Designing a minibinder against ribosomal protein uL24

The target is the bacterial large ribosomal subunit protein uL24: MNIKKGDKVKVMRGKDAGKTGEVIKVITPKPGSFKAVRVVVKDINIVKKNQKPNPTFNIPGGIIEFESPLDISNVMLVEGSKVTRSGKQVDEKTGKKIRISKKSGKEI

The starting binder, and first baseline, is: GDEDDAAEEALMMAEYYIEEAEEEGSEKARRIAIFQYNLYLERNPEEPKEALRERLIRLVEQQ

Modelled complex:
Amino acid sequence: MNIKKGDKVKVMRGKDAGKTGEVIKVITPKPGSFKAVRVVVKDINIVKKNQKPNPTFNIPGGIIEFESPLDISNVMLVEGSKVTRSGKQVDEKTGKKIRISKKSGKEI
Amino acid sequence: GDEDDAAEEALMMAEYYIEEAEEEGSEKARRIAIFQYNLYLERNPEEPKEALRERLIRLVEQQ
């Protein structure tokens, strides 16, 4: 599986189907688990939860909203990245892999 | 089991939002981090992850 933090993905199923967003966290199951990898995508799959008051953390209580994890099977890497035309996904902004332009075959 | 997996997920989300709050000073991120930490703690009361708890307390004291 090629989806990593920083990748742009499209939601394929559910209430946010058709939307795109940036992966902010990849949640890998424990070794030996058969559970799927899940991803947290910015501004996608927003849930509302009631937060109870907690004086220890100076929290008065109320409704909070945050991105809930999605099963990785519900998202697809967006090909709009320049790297996808080179046959690899590499994010030059994070500097982890060398981008290769399929057009020129040169390292970018 | 499954509850252990959900608690571990909550802990990972808490860590993410703690980092976000530390970097941006975000009250929203701080509240989310505390929510997720407490979900973890409810299922693991004997393993409070004191280092994370201290980071959360520091975030509260900054605000």

All structures and binding effects described here are predicted by computation, not measured.

What happens when binder methionine 13 is changed to glutamine? The mutation is predicted to be damaging and is dropped. Met13, in the first helix, packs against the target's Ile27, Phe66 and Pro69. Glutamine only grazes Phe66, Glu67 and Pro69, and the binder's Glu9 also loses contact with Pro69. A polar amide probably suits this greasy patch less well than methionine does.

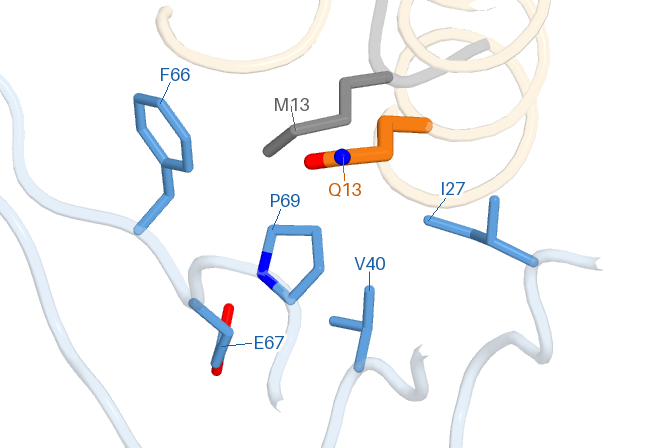
Methionine 13 to glutamine near target Ile27, Phe66 and Pro69, with the old side chain gray, the new one orange and target residues blue. Here and below, any dashes link polar atoms that lie close in one sampled model; only those that persist from model to model count as bonds in the text.

How does the binder respond to asparagine 38 to proline? This mutant is predicted to be damaging, so Asn38 stays. The asparagine only brushes the target's Asn54 and Phe57, yet the mutant has no reliable bound position. Proline lacks a backbone NH for helical hydrogen bonding and may distort the second helix.

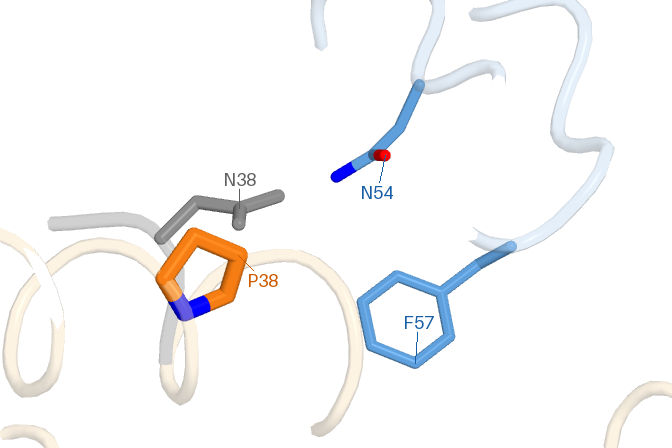
Asparagine 38 to proline, beside target Asn54 and Phe57.

What about aspartate 4 to serine, early in the first helix? It is predicted to be tolerated, and the baseline stands. Both side chains make only glancing contact with the target's Lys30, so the negative charge seems to contribute little.

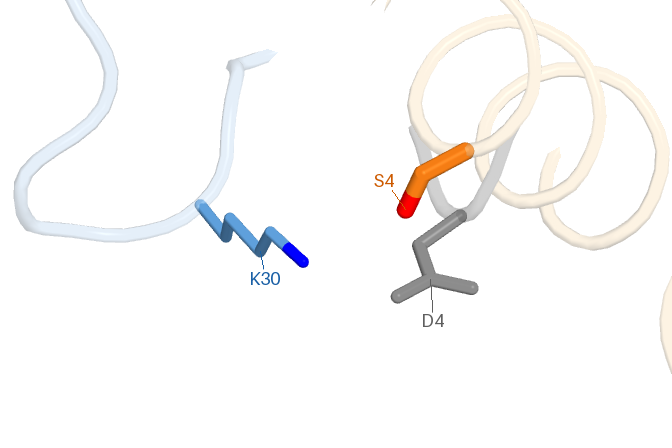
Aspartate 4 to serine, with target Lys30.

What comes of combining arginine 31 to lysine, isoleucine 32 to glutamine, phenylalanine 35 to leucine and leucine 56 to phenylalanine? The set is predicted to be severely damaging and is discarded. In the baseline, Arg31 hydrogen-bonds to the target's Gln51 and the backbone of Gly61. Ile32 rests on target Phe66, Phe35 on Lys49, Gln51, Ile64 and Phe66, and Leu56 on Phe57. The mutant cannot be placed on the target with confidence, and no single mutation can be blamed.

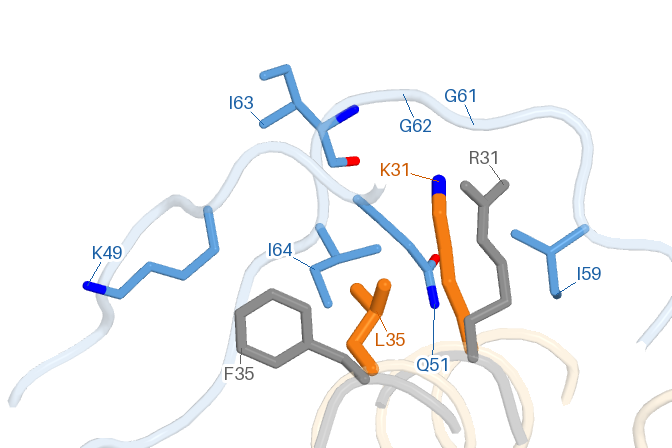
Phenylalanine 35 to leucine and arginine 31 to lysine, overlaid on the earlier design's pose near target Lys49, Gln51, Gly61 and Ile64.

How does glutamate 8 to asparagine fare? The prediction is that it is advantageous, and the mutant becomes the baseline. Glu8, in the first helix, lies against the target's Lys30. Asparagine keeps that contact and adds a hydrogen bond to the backbone of target Thr28. Its amide can donate a hydrogen bond, which a charged glutamate cannot, and this plausibly explains the gain.

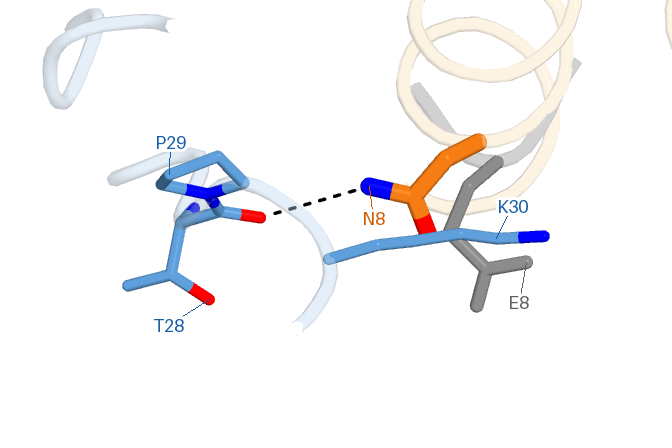
Glutamate 8 to asparagine, with target Thr28, Pro29 and Lys30.

What is the joint effect of asparagine 8 to phenylalanine, tyrosine 17 to phenylalanine, arginine 31 to alanine and arginine 53 to serine? Together they are predicted to be tolerated, and none is adopted. Hydrogen bonds to the target's Thr28, Glu67 and Gly61 disappear, although Ala31 still binds Gln51 through its backbone. Ser53 loses a marginal contact. Meanwhile Phe17 packs on target Phe66, Met13 on Ile27, and Arg30 bonds to the backbone of Phe57, so gains may offset losses.

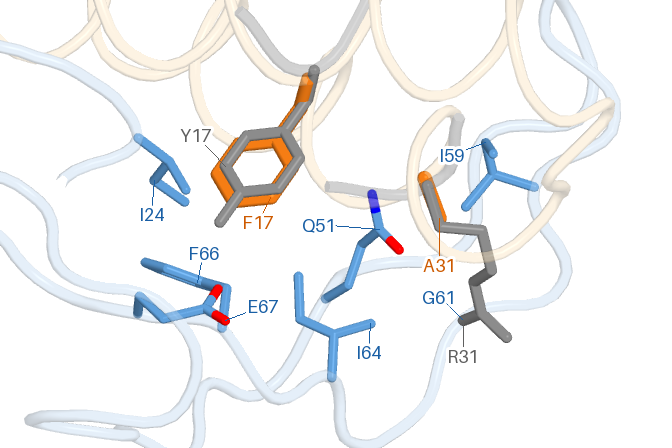
Arginine 31 to alanine and tyrosine 17 to phenylalanine, with target Gln51, Gly61, Phe66 and Glu67.

And glutamate 9 to arginine, together with isoleucine 34 to methionine, leucine 56 to glutamine and isoleucine 57 to glutamate? This combination is predicted to be highly damaging and is set aside. Glu9 forms a salt bridge with the target's Arg38, while the other three original residues pack on target Phe57. No dependable pose emerges for the mutant. Charge repulsion at Arg38 and polar groups around the Phe57 ring could both contribute, but their effects cannot be separated.

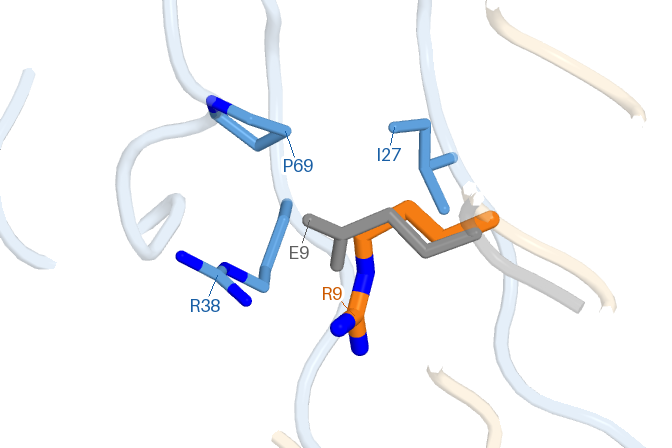
Glutamate 9 to arginine, overlaid on the earlier design's pose with target Ile27, Arg38 and Pro69.

What does methionine 13 to phenylalanine do? It is predicted to be strongly damaging, and Met13 remains. The ring reaches the target's Ile27 and Val40 and keeps Pro69, but loses Phe66. Further along the helix, Asp2 loses its salt bridge to target Lys35, and Asp5 and Asn8 lose their hydrogen bonds to Ser33 and Thr28. The rigid ring may shift the helix. Taken with the glutamine mutant, this suggests the site needs flexibility as well as nonpolar character.

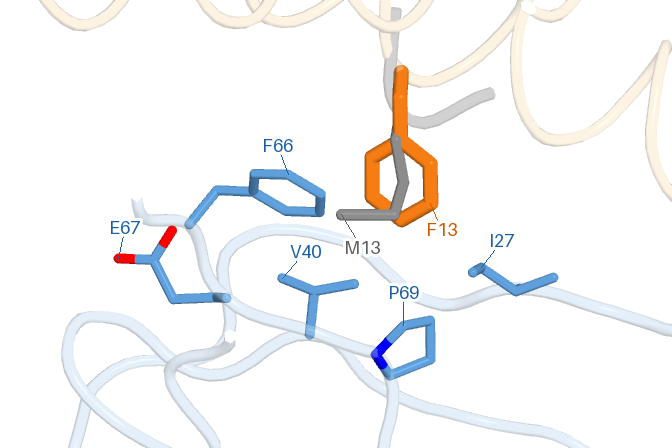
Phenylalanine replacing methionine 13, among target Ile27, Val40, Phe66 and Pro69.

How does isoleucine 34 to tryptophan affect the second helix? The swap is predicted to be tolerated, leaving the baseline as it is. Both residues pack on the target's Phe57 and Ile59. Binder Arg30 gains hydrogen bonds to that loop's backbone, but Arg31 loses one to target Gln51, and Tyr37 and Leu56 leave Phe57. The extra bulk appears to rearrange contacts without net benefit.

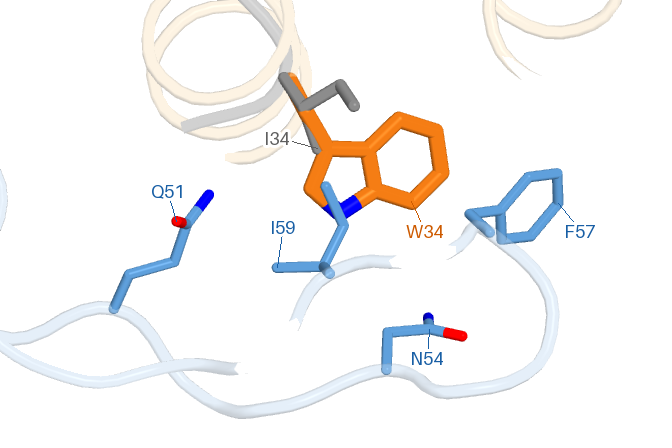
Isoleucine 34 to tryptophan, with target Gln51, Asn54, Phe57 and Ile59.

What follows from methionine 12 to glutamine? This mutation is predicted to be advantageous and is carried forward. Met12 packs on the target's Lys25 and Ile27. Glutamine gives up Lys25, keeps Ile27 and hydrogen-bonds to the backbone of Thr28, while binder Met13 regains contact with Ile27. As at position 8, an amide seems well matched to this exposed stretch of target backbone.

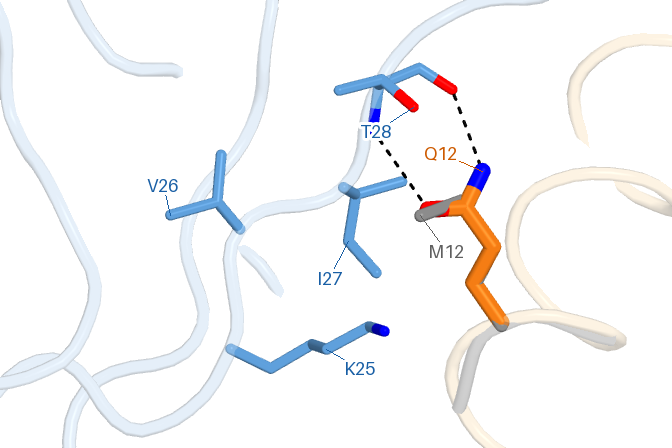
Methionine 12 to glutamine, alongside target Lys25, Val26, Ile27 and Thr28.

What results from tyrosine 16 to leucine, isoleucine 34 to valine, phenylalanine 35 to tryptophan and isoleucine 57 to leucine? The group is predicted to be advantageous, and all four enter the baseline. Leu16 retains the target's Ile24 and Lys25 and adds Val40. Val34, Trp35 and Leu57 keep their predecessors' partners. Nearby, binder Glu15 gains a salt bridge to target Lys25, and Tyr17 packs on Phe66 and bonds to the backbone of Glu67. Reshaping these nonpolar side chains may improve the fit, though the credit belongs to the group.

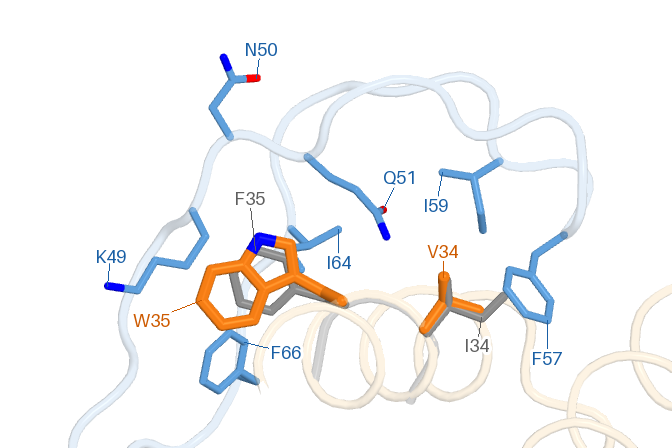
Phenylalanine 35 to tryptophan and isoleucine 34 to valine, with target Lys49, Gln51, Phe57, Ile59, Ile64 and Phe66.

What about leucine 56 to valine, in the third helix? The predicted effect is very damaging, so Leu56 is kept. Valine still touches the target's Phe57, and the local contacts do not explain so large a drop. Elsewhere Asn38 gains Phe57, but Met13 loses target Val40, Tyr17 loses Phe66 and Trp35 loses Gln51. Valine is shorter and less favorable in helices, and may alter how the binder's helices sit together.

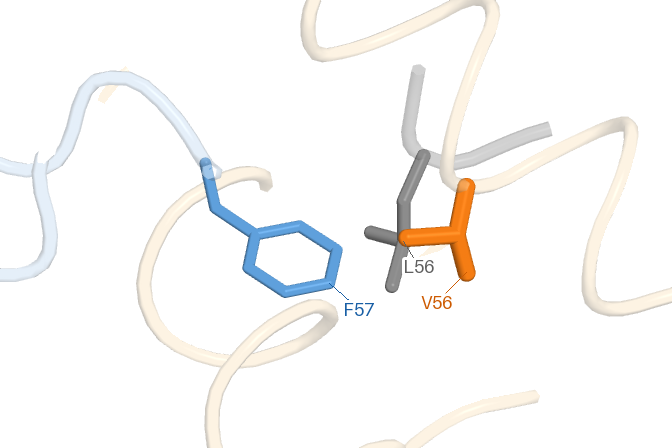
Leucine 56 to valine, next to target Phe57.

How does valine 60 to alanine compare? It is predicted to be tolerated and is not taken up. Alanine still meets the target's Phe57, and its backbone gains a hydrogen bond to Asn58, while binder Tyr17 loses its bond to the backbone of target Glu67. A small side chain appears sufficient here.

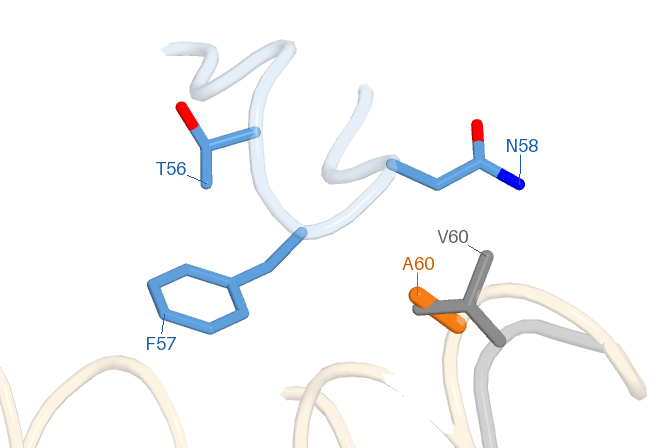
Valine 60 to alanine, with target Thr56, Phe57 and Asn58.

What is the effect of glutamine 36 to histidine? The mutant is predicted to be neutral, and Gln36 stays. From the second helix, histidine packs on the target's Phe66, which glutamine only skims. That residue already has several binder partners, so another may add little.

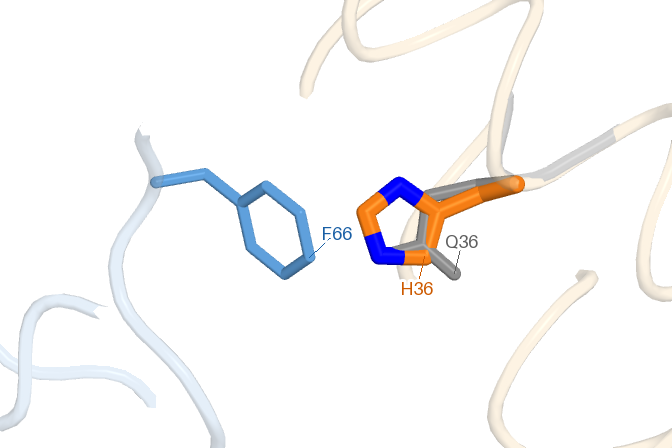
Glutamine 36 to histidine, beside target Phe66.

And isoleucine 32 to valine? This too is predicted to be tolerated, with no change of baseline. Valine keeps the target's Phe66 and adds Ile64, and binder Glu20 gains a salt bridge to target Lys42. Either branched nonpolar residue seems to serve.

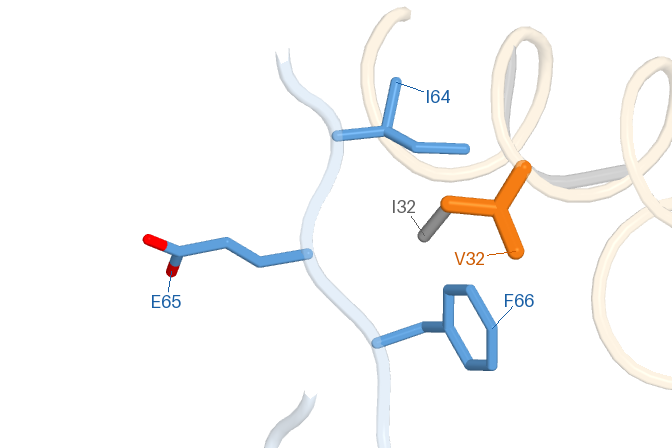
Isoleucine 32 to valine, with target Ile64, Glu65 and Phe66.

What does lysine 28 to methionine bring? The mutation is predicted to make little difference and is left out. Lys28, early in the second helix, scarcely reaches the target's Glu65. Methionine instead packs on target Ile64, as Ile32 now does too, but these added contacts bring no evident gain.

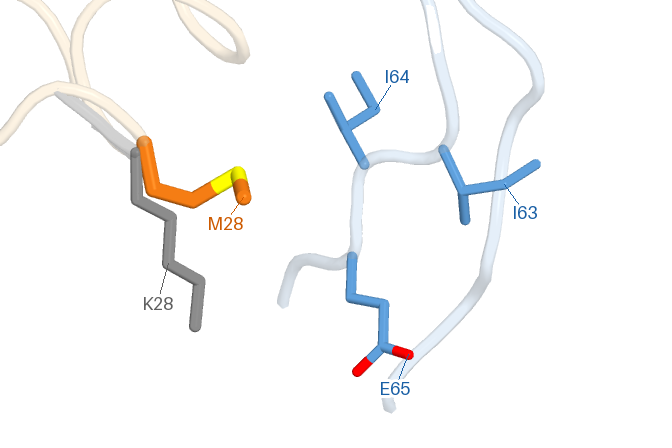
Lysine 28 to methionine, near target Ile63, Ile64 and Glu65.

The best design overall carries Asn8, Gln12, Leu16, Val34, Trp35 and Leu57. It has a confidently modelled interface and is predicted to be far better than the start: GDEDDAANEALQMAELYIEEAEEEGSEKARRIAVWQYNLYLERNPEEPKEALRERLLRLVEQQ

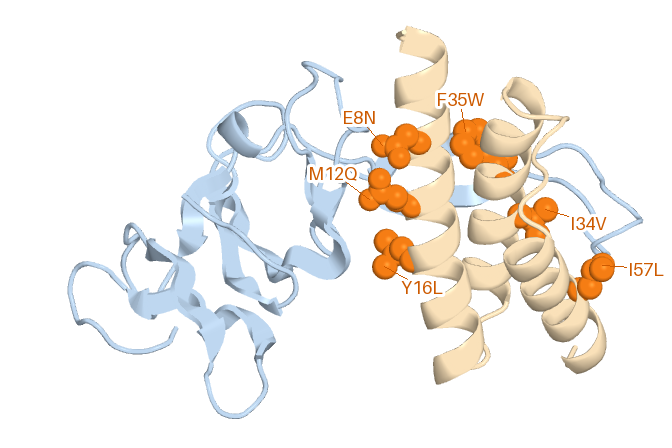
The final complex, with the target pale blue, the binder pale orange and side chains that differ from the start as orange spheres.

So what does uL24 want from a binder? Along the first helix, the predictions favor amides at positions 8 and 12 that reach the backbone of target Thr28, and a flexible, nonpolar methionine at 13 against Ile27, Val40, Phe66 and Pro69. The best design also sets Leu16 against target Ile24 and Val40, Tyr17 against Phe66 and Glu67, and the acidic Asp2, Glu9 and Glu15 opposite Lys35, Arg38 and Lys25, though none of these is tested alone.

On the other helices, the favored design places an aromatic residue at 35 against target Lys49, Gln51, Ile64 and Phe66, and surrounds target Phe57 with nonpolar side chains at 34, 56, 57 and 60. Size seems negotiable at 32, 34 and 60, while leucine is preferred at 56. The predictions argue against glutamine or phenylalanine at 13, proline at 38 and valine at 56, and, less certainly, against reversing the charge at 9 while making the Phe57 contacts polar.